# Fitting a nanobody to a helical face of a YdhG-like protein

A helical surface rich in alanine and glycine offers a binder few side chains to grip. The site on this target, a YdhG-like domain-containing protein from Micrococcaceae, posed that problem: shallow nonpolar patches lay among charged groups and backbone atoms that needed either water or a hydrogen-bonding partner.

Target sequence: MLHTSNRQPLVDRKQGAPVATIKGTTLEEYLGKVPAELADRVAALHGALARALPEARVEIKWGQPAFVDTTILISYAAYTRHINLYTTLSSRAALAEAGDLAGFTTGKGSIQLPHDDPLPLELITRIAAARAAEYREHHVLWRS

Starting nanobody: EVQLVESGGGLVQAGGSLRLSCVASGITLSLYYVAWYRQPPGNERDWVATIGRSSTKYADSVKGRFTVSRDNAKNTLYLQMNSLEPEDTATYYCWDQFYNIWGQGTLVTVSS

Structure prediction before any mutation:
Amino acid sequence: MLHTSNRQPLVDRKQGAPVATIKGTTLEEYLGKVPAELADRVAALHGALARALPEARVEIKWGQPAFVDTTILISYAAYTRHINLYTTLSSRAALAEAGDLAGFTTGKGSIQLPHDDPLPLELITRIAAARAAEYREHHVLWRS
Amino acid sequence: EVQLVESGGGLVQAGGSLRLSCVASGITLSLYYVAWYRQPPGNERDWVATIGRSSTKYADSVKGRFTVSRDNAKNTLYLQMNSLEPEDTATYYCWDQFYNIWGQGTLVTVSS
Repeated sequence: MLHTSNRQPLVDRKQGAPVATIKGTTLEEYLGKVPAELADRVAALHGALARALPEARVEIKWGQPAFVDTTILISYAAYTRHINLYTTLSSRAALAEAGDLAGFTTGKGSIQLPHDDPLPLELITRIAAARAAEYREHHVLWRS
Repeated sequence: EVQLVESGGGLVQAGGSLRLSCVASGITLSLYYVAWYRQPPGNERDWVATIGRSSTKYADSVKGRFTVSRDNAKNTLYLQMNSLEPEDTATYYCWDQFYNIWGQGTLVTVSS
């Protein structure tokens, strides 16, 4: 069973949700589903993104929060044991080459942020800034 | 639609107190993180305090003098400002971090 949005977040096989993720149709519904023990962590991640993207608005896309201008800039999803941070592969290429993503599990546009590790707020801010810059300078759309 | 409206600003002497209000519509404050920022004349906005579901944080410059609270029945966030100093003169804004929206601001002037 997999939530992918061309692409959306999620997971593969059936027997139940292998890794449960929070989904909402509104931001209020989404935030209301965040477990109390994760609320501060989600708020810290979200706040860092909001500060890095002051002109972006926040919408729900495919059940999860997204920072949006004319296209999605950054999105994230809370899971049972981690938060996935979603950006474009192109925007994070320099960070990956420099080794800044070493130690993180990554996928197509995703970076897993385990709940058991300190939240890497400086890196999160740089990821958001890189995506914003590529959008502004090269007009790269979400999953274009 | 989400809207934040600040009020309670005004002129006060140094050492005095004021209470600011931020009334929200379109959201329930008990579920969201809301912050106070201030913009001194001719300067950038500075963070003042944040109240969330389980935690409250303050900038060092206001710690011990300012208190954030909320009244869920009125969907209102408060900033109680005590021991005001001329350096506290600013337009005060509330910000909802999840929607990334600002109120229009309320002016506080602290005279010496």

All structures, and the effect of every mutation, came from computer prediction rather than measurement. Both chains are numbered sequentially, without an antibody numbering scheme. Every mutation was made in the nanobody, whose binding loops are CDR1, CDR2 and CDR3, and each variant was compared with the baseline, the best design up to that point.

## Tyr33Ile/Tyr99Val

Tyr33 in CDR1 hydrogen-bonded to target Asp40 and lay against Ala43, while Tyr99 in CDR3 rested on target Leu27. Replacing both with branched aliphatic residues was predicted to be harmful. The variant had no reliable binding mode, so neither mutation could be singled out.

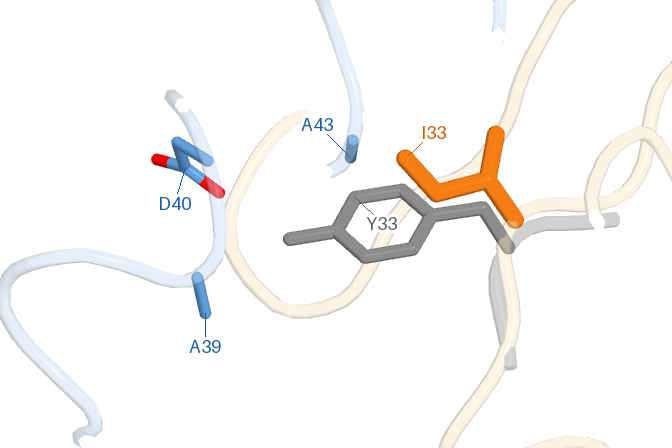
Tyr33Ile near target Ala39, Asp40 and Ala43, with the old side chain gray, the new one orange and the target's residues blue. These views use one predicted model apiece and draw its polar contacts as dashes; some don't hold up in repeat predictions, and the text doesn't count them.

## Gln97Ile/Phe98Arg

In CDR3, Gln97 hydrogen-bonded to the backbone of target Ala43, and Phe98 lay against target Leu31, Ala43 and His46. Both also bonded to His46 through their own backbones. The calculation disfavored the pair and could not place the nanobody with confidence. Isoleucine lacks glutamine's amide, and arginine brought charge to a largely nonpolar patch; either may have mattered.

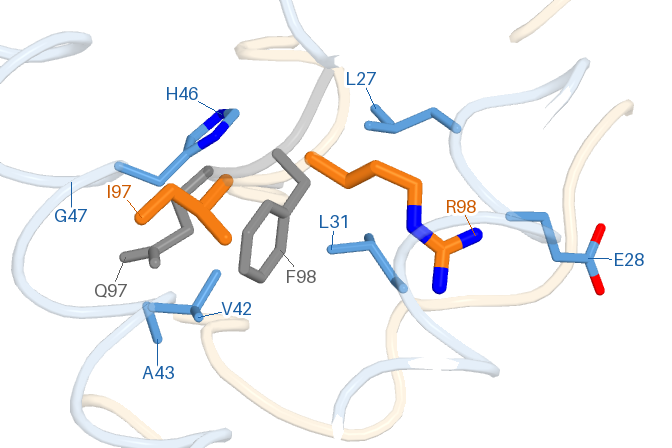
Gln97Ile/Phe98Arg laid onto the earlier pose, near target Leu31, Ala43, His46 and Gly47.

## Leu31Arg/Ser54Arg

The binder's Leu31, in CDR1, only grazed target Glu28 and Leu31, while Ser54 in CDR2 hydrogen-bonded to target Asp40. Two arginines here were computed to be unfavorable. No dependable pose emerged, so nearby acidic residues were evidently not enough to make these long, positive side chains fit.

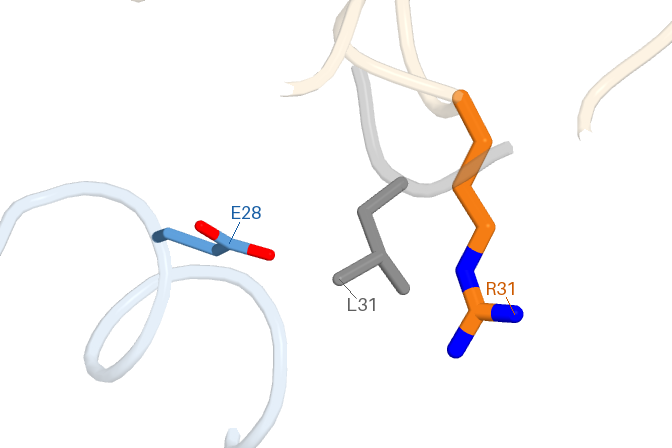
Leu31Arg laid onto the earlier pose, beside target Glu28.

## Tyr32Phe/Asn100Ile

Tyr32 in CDR1 touched target Glu28 and Leu31 and hydrogen-bonded to the Glu28 backbone. Asn100 in CDR3 bonded to the backbone of target loop residues Leu53 and Ala56. The calculation strongly favored this pair, which became the baseline.

Phe32 kept the ring contacts without the hydrogen bond, and binder Thr28 gained a backbone bond to target Glu28. Ile100 settled against target Ala50, Pro54, Ala56, Val58 and Phe67, a nonpolar cluster where helix, loop and strands met. Shielding such a surface from water plausibly outweighed the lost polar bonds, although neither mutation was tested alone.

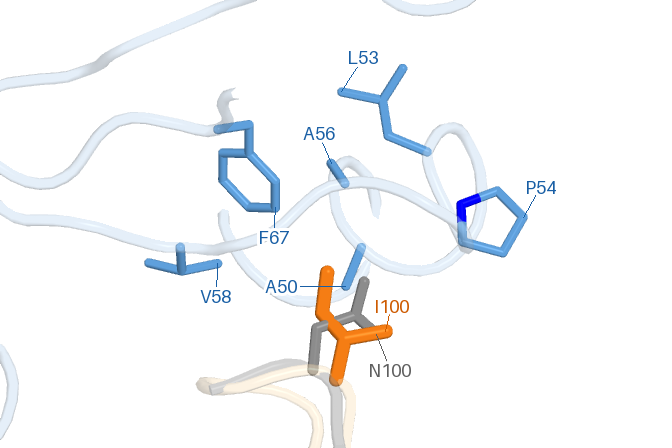
Asn100Ile among target Ala50, Leu53, Pro54, Ala56, Val58 and Phe67.

## Phe32Leu/Tyr99Glu

Binder Phe32 covered target Glu28 and Leu31, and binder Tyr99 still leaned on target Leu27. Exchanging these rings for leucine and glutamate was predicted to be very harmful. The pose became uncertain, perhaps because leucine covered less of the helix or because glutamate added a negative charge near target Leu27 and Glu28.

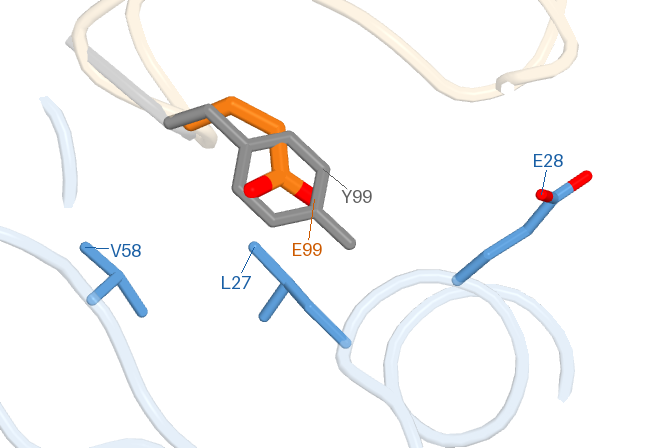
Tyr99Glu near target Leu27, Glu28 and Val58.

## Thr28Leu/Leu31Tyr

In CDR1, Thr28 hydrogen-bonded to target Glu28 through both side chain and backbone, and the binder's Leu31 now lay against target Glu28 and Gly32. Enlarging both was computed to be unfavorable. Each new residue merely brushed Glu28, and binder Arg53 lost a hydrogen bond to the backbone of target Leu31. The extra bulk apparently cost polar bonds without improving the fit.

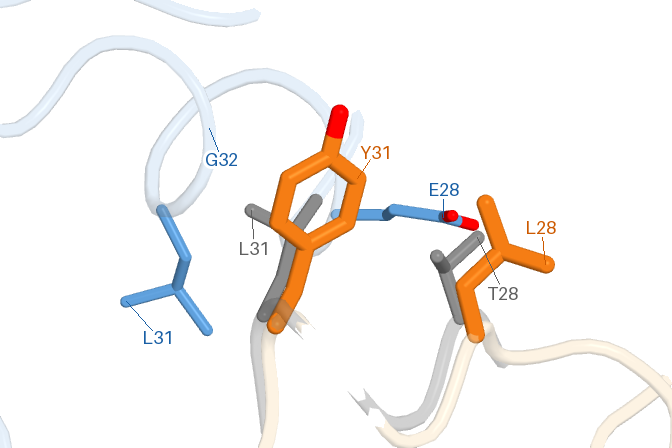
Thr28Leu/Leu31Tyr beside target Glu28, Leu31 and Gly32.

## Ile27Tyr/Phe98Met

Ile27 in CDR1 had only a glancing contact with target Glu28, whereas binder Phe98 sat among target Leu31, Ala43 and His46. This combination was strongly disfavored by the calculation and yielded no trustworthy pose. Flexible methionine may have been a poor substitute for a flat ring, though the tyrosine could also have disturbed CDR1.

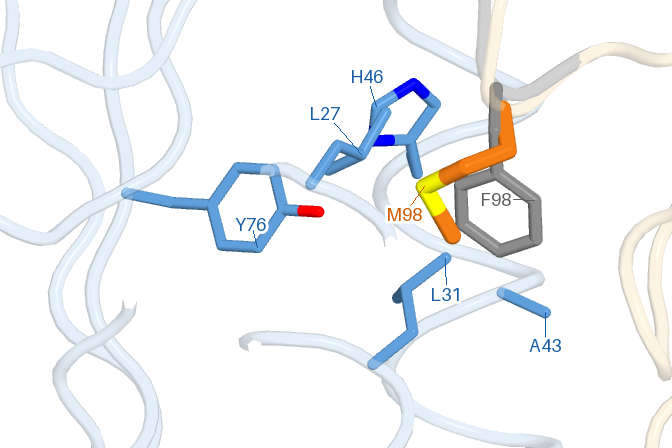
Phe98Met laid onto the earlier pose, near target Leu27, Leu31, Ala43, His46 and Tyr76.

## Ile27Arg/Tyr99Thr

Binder Ile27, at the fringe of target Glu28, was changed together with Tyr99, which touched target Leu27. The predicted harm was large. Arg27 scarcely reached target Leu31, and Thr99 scarcely reached Leu27. Binder Phe32 lost its contacts with target Glu28 and Leu31, which binder Leu29 took over, while binder Trp95 gained contact with target Arg51. The exchange suggested a rearranged CDR1, and showed that a mutation's cost can appear at an unchanged residue.

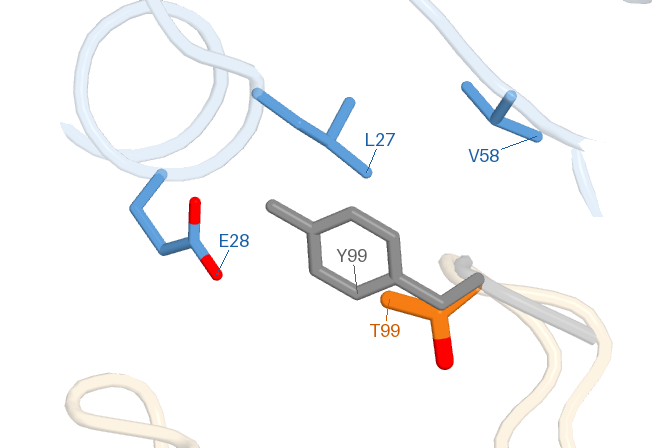
Tyr99Thr near target Leu27, Glu28 and Val58.

## Tyr33Gly/Val34Leu

Binder Tyr33 hydrogen-bonded to the backbone of target Ala39 and Asp40 and to the Asp40 side chain, and also touched Ala43. Its CDR1 neighbor Val34 had no consistent target contact. The pair was computed to be highly favorable and was carried forward.

Neither Gly33 nor Leu34 steadily touched the target. Binder Phe32 gained contact with target Leu27, and Trp95 with Arg51, while Thr28 lost its backbone bond to Glu28. These small shifts did not explain so large a gain. Removing the side chain altogether, unlike the earlier change to isoleucine, may have let the loops settle better, or Leu34 may have altered their support from within.

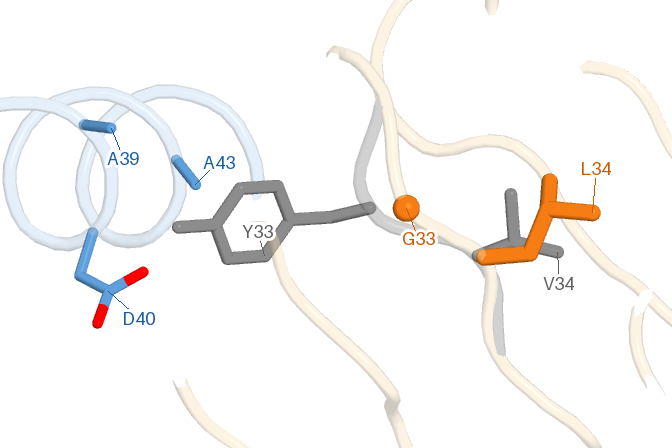
Tyr33Gly/Val34Leu near target Ala39, Asp40 and Ala43.

## Trp95Tyr/Gln97Tyr

In CDR3, Trp95 lay across target Ala50 and Arg51, and Gln97 bonded to target Ala43 and His46 while covering Gly47. Tyrosine at both positions was predicted to be very harmful, leaving no credible binding mode. One mutation shrank a broad ring and the other removed a hydrogen-bonding amide, so both may have loosened the fit along this helix.

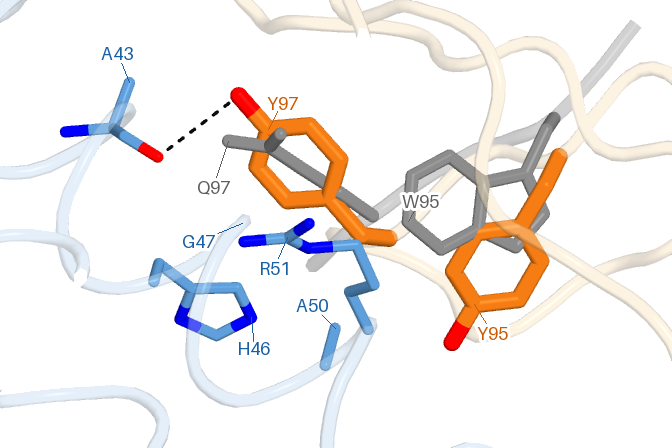
Trp95Tyr/Gln97Tyr along target Ala43, His46, Gly47, Ala50 and Arg51.

## Tyr99Asn

Binder Tyr99, resting on target Leu27, was mutated alone. Asparagine was predicted to be helpful and joined the baseline. It made only faint contact with Leu27, so the ring was dispensable, but the contacts did not account for the gain. Asparagine tolerates backbone angles that many residues do not and may have suited the CDR3 turn. Valine, glutamate and threonine had been tried here only alongside other mutations.

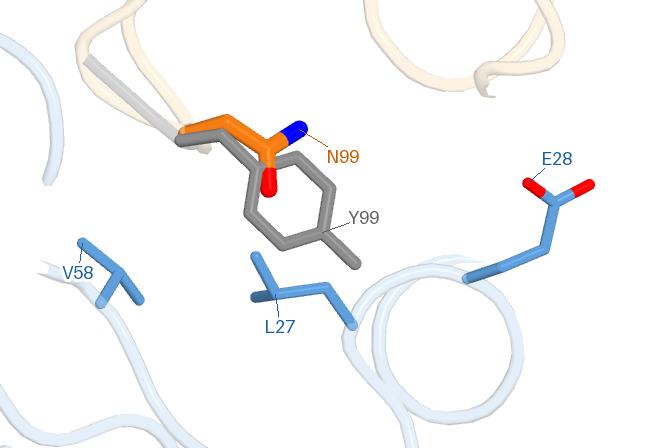
Tyr99Asn near target Leu27, Glu28 and Val58.

## Thr28Glu

The binder's Thr28 hydrogen-bonded to the target's Glu28. The calculation strongly disfavored glutamate in its place and gave no reliable pose. The likely cause was that a hydroxyl able to donate a bond to the target's carboxylate had become a second carboxylate, which would repel it.

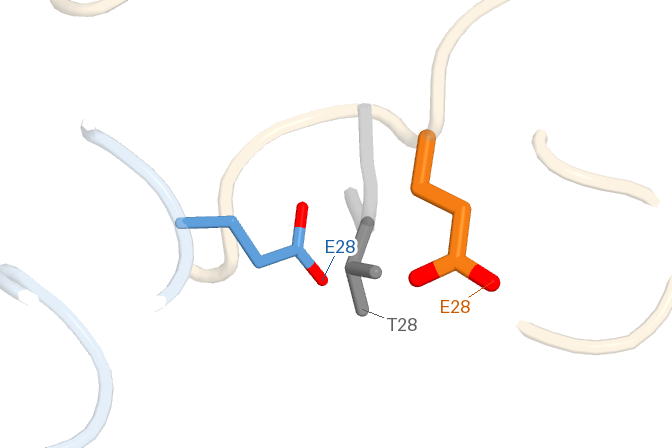
Thr28Glu laid onto the earlier pose, beside target Glu28.

## Phe32Val/Arg53Phe

Binder Phe32 now spanned target Leu27, Glu28 and Leu31. Arg53 in CDR2 hydrogen-bonded to the backbone of target Leu31 and Val34 and lay against Ala39. Changing both was computed to be highly unfavorable, and the nanobody's placement became uncertain. Valine probably covered too little of the helix, and phenylalanine could not reproduce arginine's bonds.

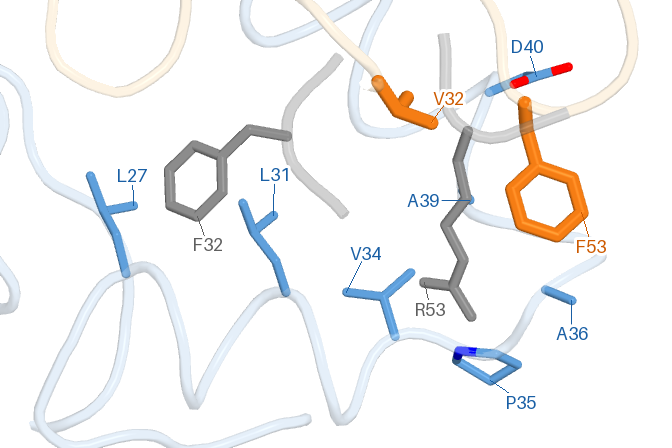
Phe32Val/Arg53Phe laid onto the earlier pose, near target Leu27, Leu31, Val34 and Ala39.

## Leu31Lys/Gln97Leu

The binder's Leu31 nestled against target Glu28, Leu31 and Gly32, while binder Gln97 retained its bonds to target Ala43 and His46. Large harm was predicted for this variant, and no convincing pose was found. It put charge into a mostly nonpolar contact and removed the amide from a polar one, either of which could have been costly.

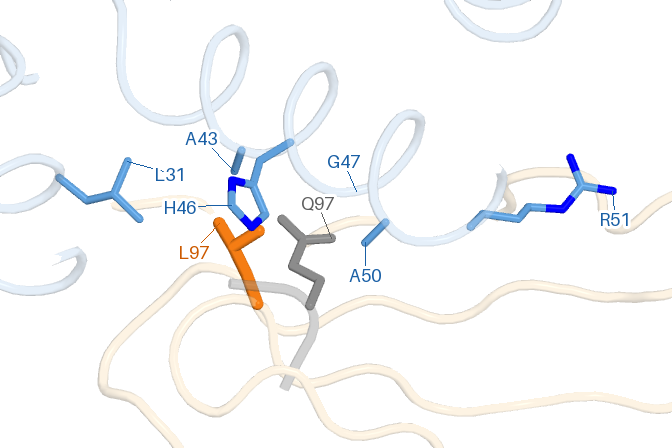
Gln97Leu near target Ala43, His46, Gly47 and Ala50.

## Trp95Glu

Binder Trp95 covered target Ala50 and Arg51. On its own, glutamate here was strongly disfavored by the calculation. Glu95 did form a salt bridge with Arg51, binder Tyr37 hydrogen-bonded to the same arginine, and binder Arg53 and Ser54 gained backbone bonds to target Asp40. However, Gln97 lost its bonds to target Ala43 and His46, and the two Leu31 residues lost contact. An exposed ion pair apparently could not replace a broad ring that helped seat CDR3.

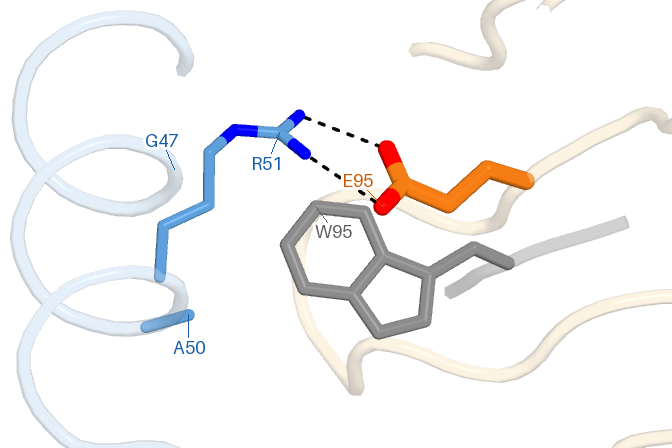
Trp95Glu beside target Gly47, Ala50 and Arg51.

## Thr28Ile/Gln97Tyr

Binder Thr28 and Gln97 made side-chain hydrogen bonds to target Glu28 and the Ala43 backbone, respectively. Replacing both was computed to be unfavorable. Ile28 rested on Glu28, and Tyr97 lay on Ala43 and Gly47 while keeping the backbone bond to His46. Binder Ser54 gained a backbone bond to target Asp40. Both new residues found contacts, but these seemingly did not repay the lost side-chain bonds.

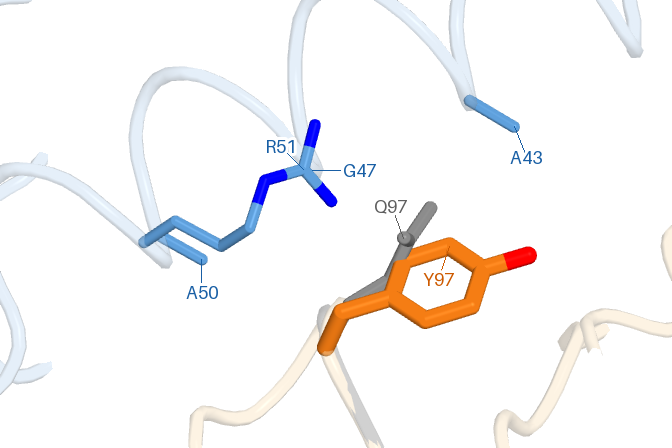
Gln97Tyr near target Ala43, Gly47, Ala50 and Arg51.

## Thr28His/Arg53Phe

Binder Thr28 bonded to target Glu28, and binder Arg53 to the backbone of target Leu31 and Val34. Two rings in their place were predicted to be very harmful. His28 hardly met Glu28, while Phe53 lay on target Ala36 and Ala39 and made a backbone bond to Asp40. The nanobody shifted, and its Leu31 lost contact with target Glu28, Leu31 and Gly32. The original polar bonds had probably helped hold CDR1 in register.

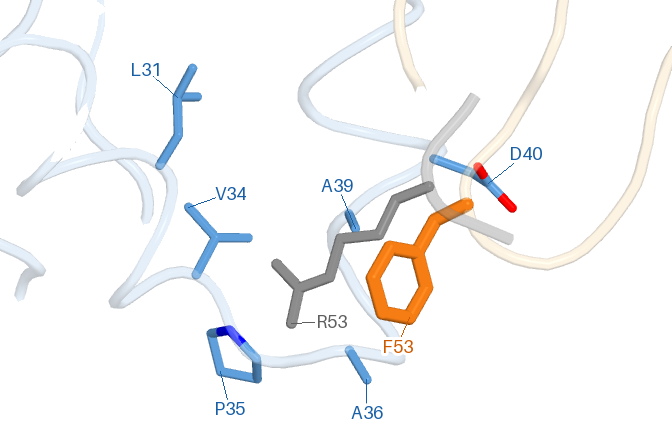
Arg53Phe near target Leu31, Val34, Ala36, Ala39 and Asp40.

## Leu31Val/Phe98Val

The binder's Leu31 and Phe98 both touched target Leu31, the former also reaching Glu28 and Gly32, the latter Ala43 and His46. The calculation strongly disfavored valine at both positions and could not settle on a pose. Valine preserved the nonpolar character but probably lacked the reach to maintain these contacts.

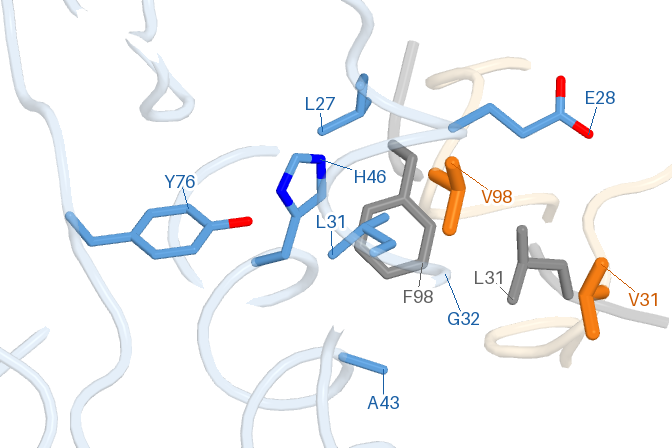
Leu31Val/Phe98Val near target Glu28, Leu31, Gly32, Ala43 and His46.

## What the predictions favored

The best design carried Tyr32Phe, Tyr33Gly, Val34Leu, Tyr99Asn and Asn100Ile. It was computed to be far more favorable than the start, with a confidently predicted interface.

Final nanobody: EVQLVESGGGLVQAGGSLRLSCVASGITLSLFGLAWYRQPPGNERDWVATIGRSSTKYADSVKGRFTVSRDNAKNTLYLQMNSLEPEDTATYYCWDQFNIIWGQGTLVTVSS

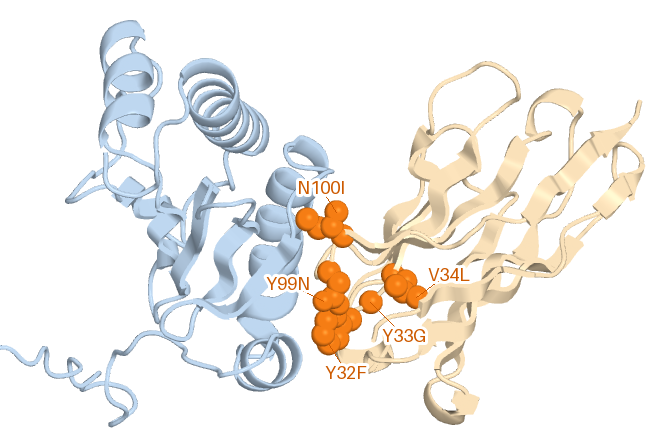
The final complex, with the target pale blue, the binder pale orange and side chains that differ from the start as orange spheres.

The predictions favored well-fitted nonpolar side chains on the binder: Leu31 and Phe32 against the helix bearing target Leu27 and Leu31, Phe98 among target Leu31, Ala43 and His46, Trp95 over Ala50 and Arg51, and Ile100 in the cluster around Val58 and Phe67. Around these, they favored keeping hydrogen-bond donors: binder Thr28 for target Glu28, Arg53 and Gln97 for the target backbone, and Ser54 and Ser55 for Asp40. Binder positions 33 and 99 needed no ring; glycine, paired with Leu34, and asparagine were preferred.

The clearest things to avoid were a negative charge facing target Glu28 and trading Trp95 for a salt bridge. Variants that shrank or charged the main nonpolar residues, or replaced Thr28, Arg53 or Gln97 with nonpolar side chains, were also disfavored, though that evidence came from paired mutations and was less certain for any one position.